# Mutating a nanobody against Prochlorococcus phosphofructokinase

Target sequence, Prochlorococcus phosphofructokinase (possibly a single domain): MKIVHLVISGLFAIMLWWQYPVLASEEIEFKTYMNSWNENIEKASRYLKEAEAEFKRGDELQGCVKQRQAAKYGIKGTESLIKAFEISESTSDLSNIQSGLDKWKELRDFC

Starting nanobody: QVQLQESGGGLVQAGGSLRLSCAASGNVNSFNSFGWYRQAPGKEREFVAAILWERLTRYADSVKGRFTISRDNAKNTVYLQMNSLKPEDTAVYYCASGSGKYWGQGTQVTVSS

Folding the sequences together gives this model.
Amino acid sequence: MKIVHLVISGLFAIMLWWQYPVLASEEIEFKTYMNSWNENIEKASRYLKEAEAEFKRGDELQGCVKQRQAAKYGIKGTESLIKAFEISESTSDLSNIQSGLDKWKELRDFC
Amino acid sequence: QVQLQESGGGLVQAGGSLRLSCAASGNVNSFNSFGWYRQAPGKEREFVAAILWERLTRYADSVKGRFTISRDNAKNTVYLQMNSLKPEDTAVYYCASGSGKYWGQGTQVTVSS
């Protein structure tokens, strides 16, 4: 009974050791991309609100400056989200995420 | 997949008017903008006008005050009203959407003296 417990504990430690570096590495990289997504989308939202205010005020030049800034961050954030999904090996359909990326590029290129 | 079909091109005398239409079909929710571009023989394609969402419009300086872009979202159709036409407006006019992601086949506009 004591020997069986020692063997089980040894096998458990080996299994944990083998998986730990791989899982930790992927989790850190995934969190990095998710943080990038969240930060960049917050910036994109702020600049898009500023662009809308400038256009409403009739300042087309500043509206386009702010809209290009919003799109820059929207593109970066959405690309980070795509990377996070690739790391997770998600089987989720990425077509909606890709459509969002294309819409940010549309906003950039409109001006 | 988005399909764009232009119509309304033709021959018109200088000083006349013409209205182009662009009908969009397919996954039209994949974009928020339409544009008109034109290409004269031997020249590069140039921007004419664009509309984002319902009312945000931009025009090339050469057409400001003469051309008006508008859209009918119920019909997924964009229009280019061209007034005070000049011989230098002669070109093939292309509809585009998504800031150049999707293109129509073009419609000829010819303005005679």

Residues are numbered sequentially along each chain, not by an antibody scheme, and belong to the nanobody unless marked as the target's. All structures and binding outcomes were computed, not measured.

The site was a mostly helical surface where the target's hydrophobic L107 and F110 lay beside its charged D102, K103, E106 and D109. In the starting design, CDR2 covered the hydrophobic part, while CDR1 and CDR3 met the charged residues.

## F34->W and E54->W

The variant carrying F34->W and E54->W was predicted to bind worse than the starting design. Neither F34 in CDR1 nor E54 in CDR2 had held a steady target contact. The variant could not be placed reliably, and the contacts did not explain the loss.

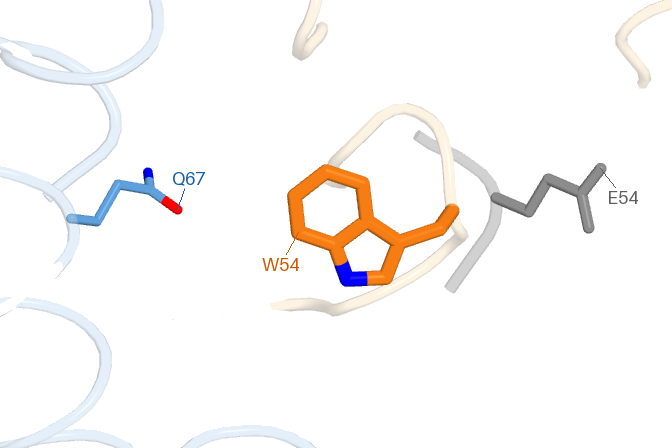
E54->W overlaid on the earlier pose near target Q67, with the old side chain gray, the new one orange and target residues blue. In every panel, a dashed line is a polar contact in that particular model; the text counts only contacts that most of the models share.

## A50->L and L52->G

Versus the starting design, the variant with A50->L and L52->G was probably the weaker binder. In CDR2, A50 had rested on target F110, and L52 on target L107 and F110. No dependable pose emerged. Glycine may have uncovered this patch, or leucine may have crowded it.

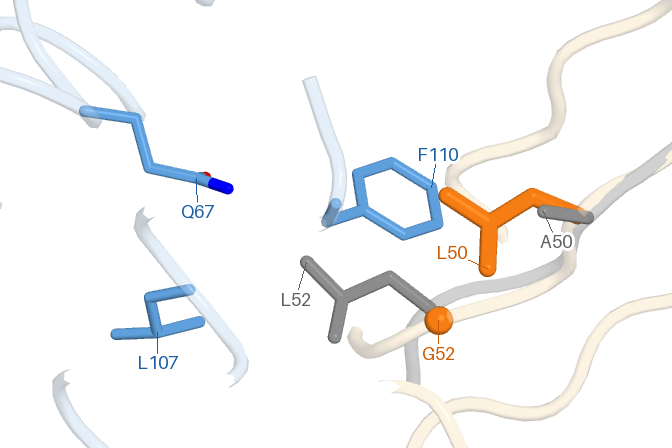
L52->G and A50->L overlaid on the earlier pose, with target Q67, L107 and F110.

## S30->L, L52->R, L56->M and R58->G

The model suggested that S30->L, L52->R, L56->M and R58->G together hindered recognition. S30 had been peripheral, but L52, L56 and R58 had all contacted target F110. The new pose was uncertain, though adding charge and removing a side chain there plausibly disrupted hydrophobic packing.

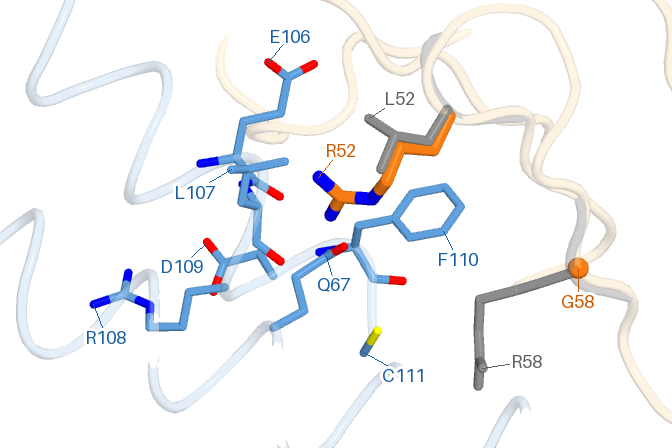
L52->R and R58->G overlaid on the earlier pose, with target Q67 and E106 through C111.

## N29->Y, S30->D, G98->N and S99->A

Combining N29->Y, S30->D, G98->N and S99->A was likely a setback. N29 had made a backbone hydrogen bond to target K103, while S30 and G98 had only grazed the surface. S99 in CDR3 had hydrogen-bonded to the backbone of target E106, and alanine lacks its hydroxyl. Without a trustworthy pose, that remained just one possible cause.

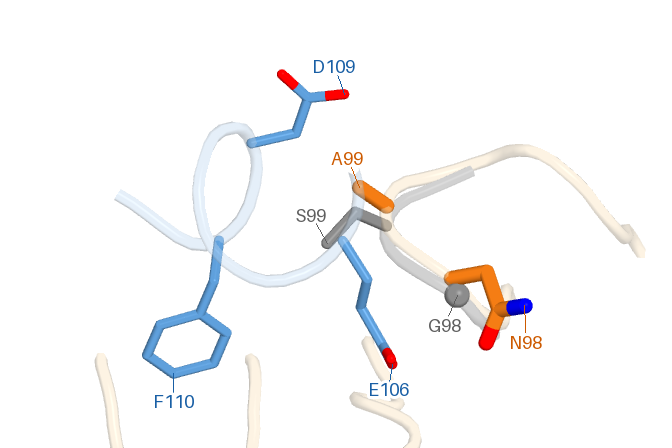
S99->A and G98->N overlaid on the earlier pose, with target E106, D109 and F110.

## F31->E and W53->L

According to the prediction, the variant with F31->E and W53->L bound worse than the starting design. F31 had brushed target K103 and E106, and W53 had lain against target L107. The binding mode was unresolved, but glutamate may have repelled target E106, and leucine offered less packing surface.

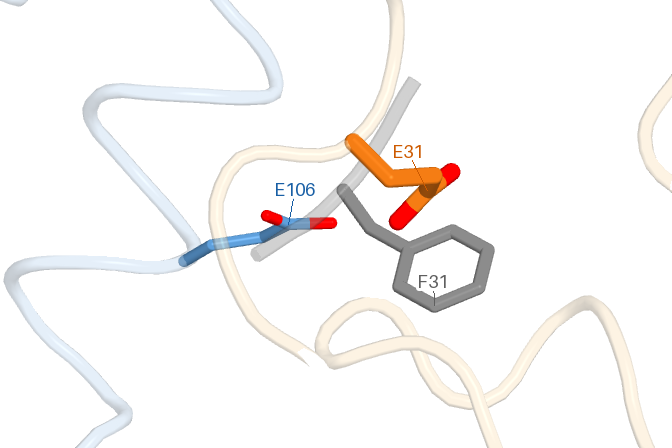
F31->E beside target E106.

## F31->N, W53->F, R58->M and G98->K

With F31->N, W53->F, R58->M and G98->K, modelled binding was weaker, and no clear pose was found. F31 and G98 had contributed little contact. Shortening W53 and R58 may have reduced coverage of target L107, F110 and C111.

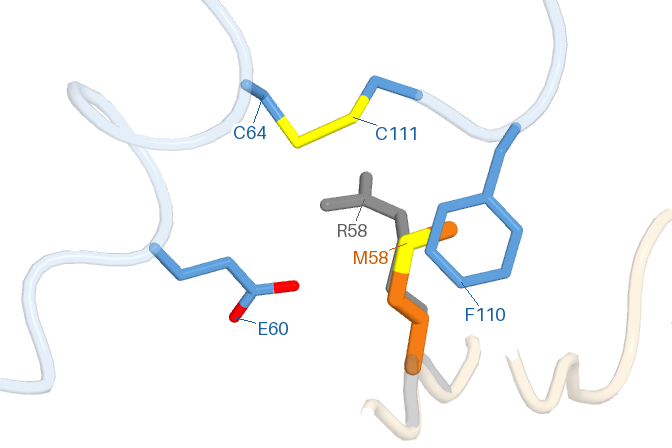
R58->M overlaid on the earlier pose, with target E60, C64, F110 and C111.

## T57->S and R58->L

The variant carrying T57->S and R58->L was predicted to bind worse. T57 had just reached target E60, while R58 had leaned on target F110 and C111. The variant's placement was unreliable, but a branched leucine may have been a poor substitute for arginine's long, charged side chain.

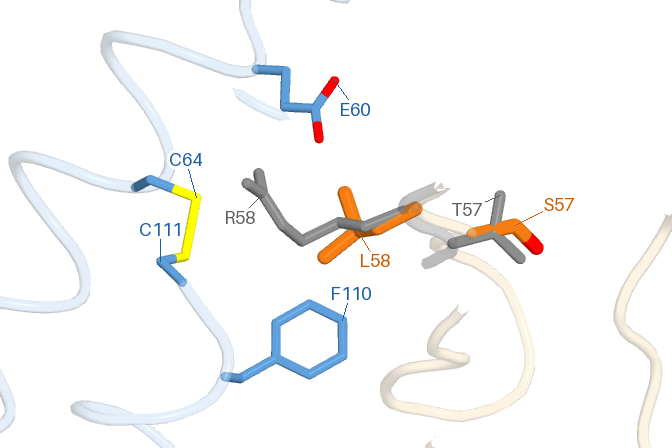
R58->L and T57->S overlaid on the earlier pose, with target E60, C64, F110 and C111.

## F31->I and I51->Y

Versus the starting design, still the best so far, the variant with F31->I and I51->Y was probably the weaker binder. Both original residues had been marginal, F31 near target K103 and E106, and I51 near target F110. No firm pose resulted, and the contacts offered no explanation.

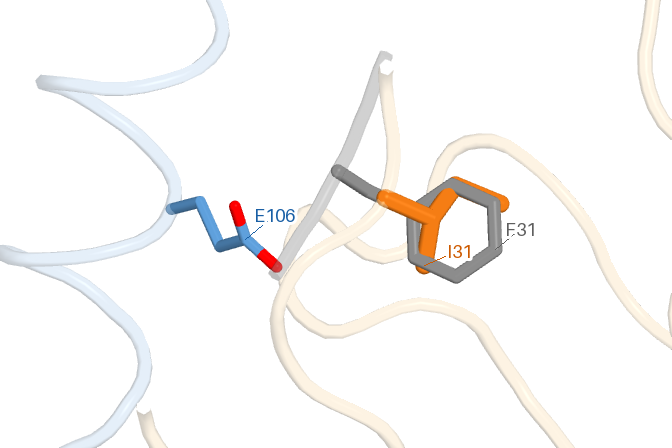
F31->I overlaid on the earlier pose, with target E106.

## F31->R and K101->R

The model suggested that F31->R and K101->R together enhanced recognition, and both were carried forward. Where F31 had made only glancing contact, R31 packed against target L48. In CDR3, R101 kept the lysine's salt bridge to target D102 and added packing there.

W53 also gained contacts with target L48, E52 and F55, while N32 and S99 lost their hydrogen bonds to target E106. The broader packing apparently outweighed these losses, though neither mutation was isolated.

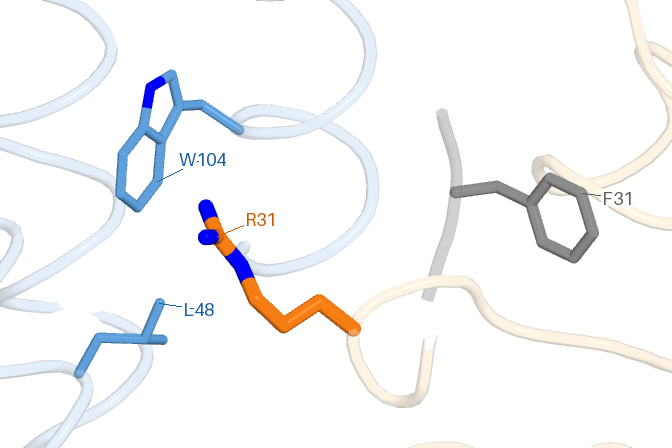
F31->R with target L48 and W104, the earlier binder overlaid on the new pose.

## R31->I, L52->Y, E54->W and R55->G

The combination of R31->I, L52->Y, E54->W and R55->G was likely a large improvement, and it became the best design so far. Y52 kept the leucine's contacts with target L107 and F110, and added packing and a hydrogen bond to target Q67. W54 covered target L48 and L107, where glutamate had made no steady contact.

The pose shifted. I31 gave up the contact with target L48, and G55 lost the arginine's hydrogen bond to the backbone of target K56. W53 left target L48 and E52, while N32 settled against target K103 and hydrogen-bonded to target E106.

The new aromatic rings plausibly buried more hydrophobic surface, but credit belonged to the set. Both I31 and W54 had appeared in earlier variants that fared worse, suggesting that their context mattered.

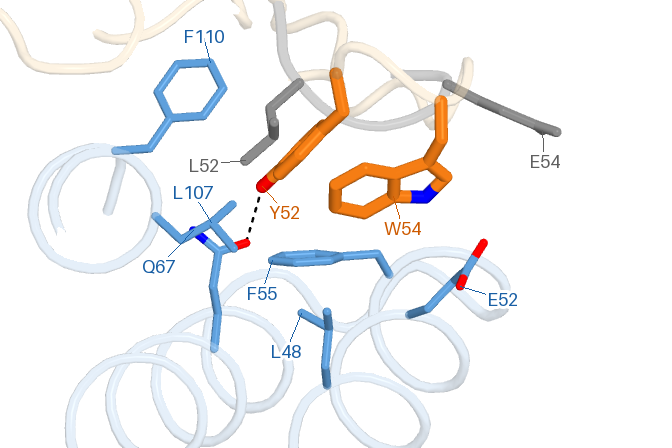
L52->Y and E54->W with target L48, E52, F55, Q67, L107 and F110.

## Y52->A and G98->N

According to the prediction, the variant with Y52->A and G98->N bound far worse than the best design so far. A52 retained target F110 but lost the tyrosine's contacts with target Q67 and L107. N98, like the glycine, only skimmed the surface. As the pose shifted, N32 and S33 each lost a hydrogen bond to target E106, and W53 left target L107. Removing the tyrosine seemed the likelier cause, although it was not tested alone.

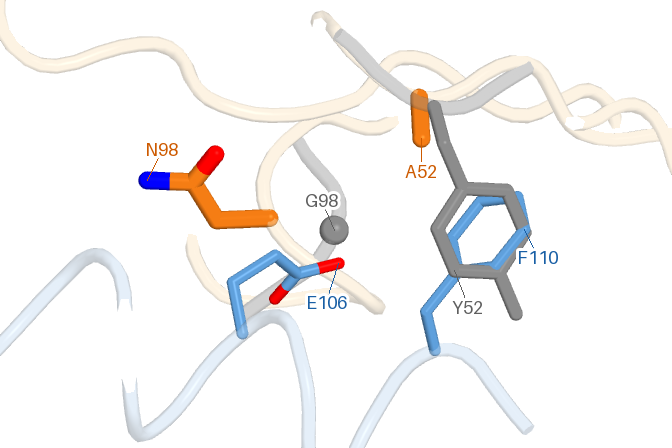
Y52->A and G98->N with target E106 and F110, the earlier binder overlaid on the new pose.

## I51->R, W54->Y, R58->Y and Y59->R

With I51->R, W54->Y, R58->Y and Y59->R, modelled binding was much weaker, and the pose was undetermined. I51 and Y59 had been peripheral. R58 had by then formed a salt bridge with target E60, which tyrosine cannot make, and a smaller ring at 54 may have covered target L48 and L107 less fully.

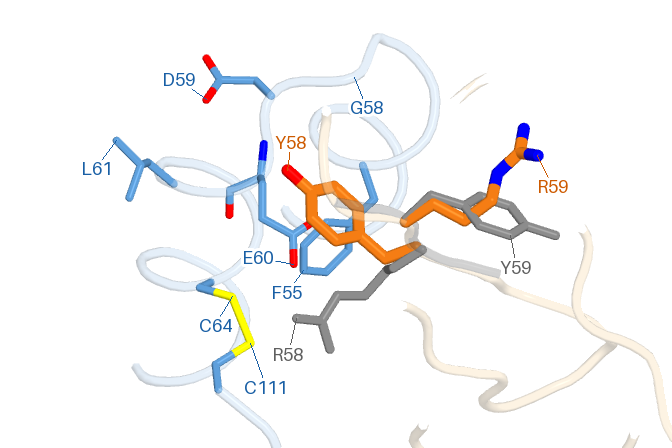
R58->Y and Y59->R overlaid on the earlier pose, with target F55, G58 through L61, C64 and C111.

## N32->L, R58->G, Y59->F and G98->S

The variant carrying N32->L, R58->G, Y59->F and G98->S was predicted to bind far worse and had no credible pose. Y59 and G98 had made little contact. The loss may have come from removing both the N32 amide that bonded to target E106 and the R58 charge that paired with target E60.

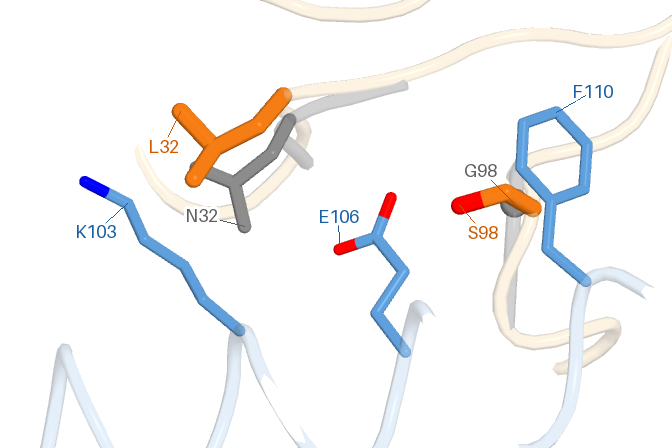
N32->L and G98->S overlaid on the earlier pose, with target K103, E106 and F110.

## G35->V and W53->A

Versus the best design so far, the variant with G35->V and W53->A was probably a much weaker binder. G35 had sat just within reach of target F110, and W53 had spanned target K103 and L107. The pose was unclear, but alanine may have left a gap, or valine may have crowded the interface.

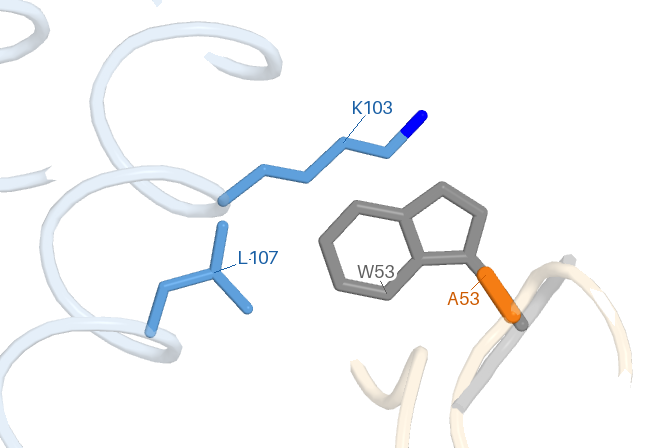
W53->A overlaid on the earlier pose, with target K103 and L107.

## N32->S, F34->Y, W54->I and R58->G

The model suggested that N32->S, F34->Y, W54->I and R58->G greatly hindered recognition, and it gave no reliable placement. F34 had only brushed target F110. The other mutations all shortened contacting side chains, plausibly weakening the hold on target E106, L48, L107 and E60.

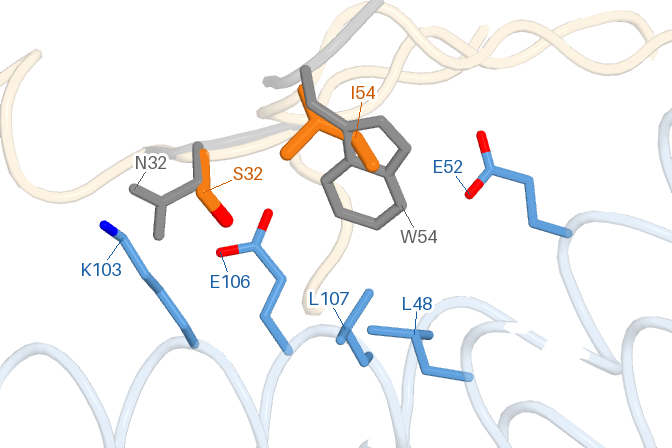
W54->I and N32->S overlaid on the earlier pose, with target L48, E52, K103, E106 and L107.

## N32->L, S33->N, G35->I and G98->R

Combining N32->L, S33->N, G35->I and G98->R was likely a setback, and the nanobody adopted a different pose. N32 and S33 had hydrogen-bonded to target E106, whereas L32 lay on target F110 and N33 grazed target F55. Replacing marginal glycines, I35 met target E60, and R98 contacted target F110 and hydrogen-bonded to the backbone of target C111. These gains apparently did not offset the lost bonds.

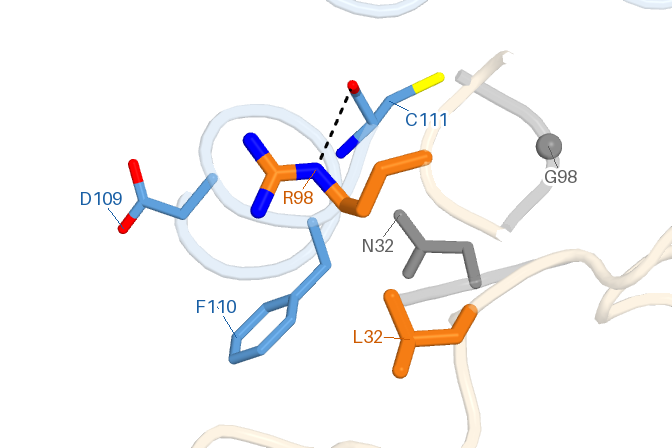
G98->R and N32->L with target D109, F110 and C111, the earlier binder overlaid on the new pose.

## S33->E and G98->F

According to the prediction, the variant with S33->E and G98->F bound far worse, with no settled pose. S33 had bonded to target E106, which glutamate would be expected to repel. Phenylalanine may also have been too bulky where G98 had skirted target E106, D109 and F110.

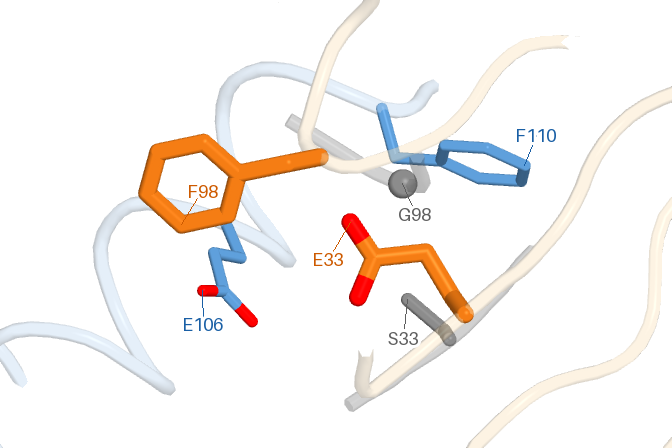
G98->F and S33->E with target E106 and F110.

## The final design and what the target favors

The best design overall differed from the start by F31->I, L52->Y, E54->W, R55->G and K101->R. It was predicted to bind far better than the start, with moderate confidence in its interface.

Final sequence: QVQLQESGGGLVQAGGSLRLSCAASGNVNSINSFGWYRQAPGKEREFVAAIYWWGLTRYADSVKGRFTISRDNAKNTVYLQMNSLKPEDTAVYYCASGSGRYWGQGTQVTVSS

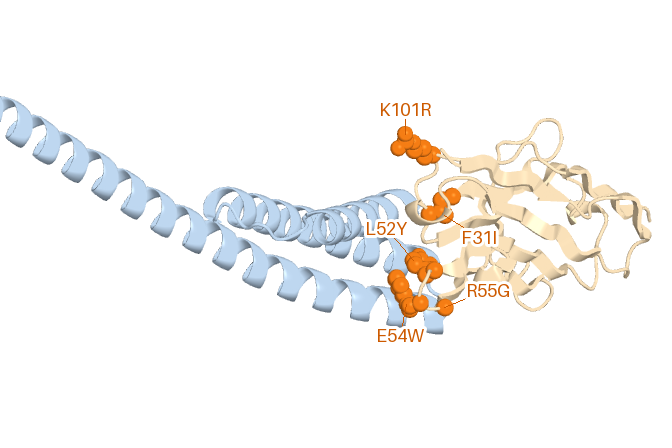
The final complex, with the target pale blue, the nanobody pale orange and the side chains that differ from the start as orange spheres.

The predictions favored an aromatic CDR2 over the target's hydrophobic patch. Y52 covered target L107 and F110 while hydrogen-bonding to target Q67, W53 spanned target K103 and L107, and W54 bridged target L48 and L107. Small A50 sat against target F110, and L56 against target E52 and K56.

Around this core, they favored small polar residues, N32 and S33, to hydrogen-bond with target E106, and a long positive side chain, R58, to pair with target E60 and lie on target F55. Framework K64 added a hydrogen bond to the backbone of target G58.

The predictions argued against shrinking the aromatics at 52 to 54, replacing R58, placing acidic or hydrophobic residues at 32 or 33, and enlarging G35 or G98. Every variant changed several residues, so these preferences remained inferences from combinations.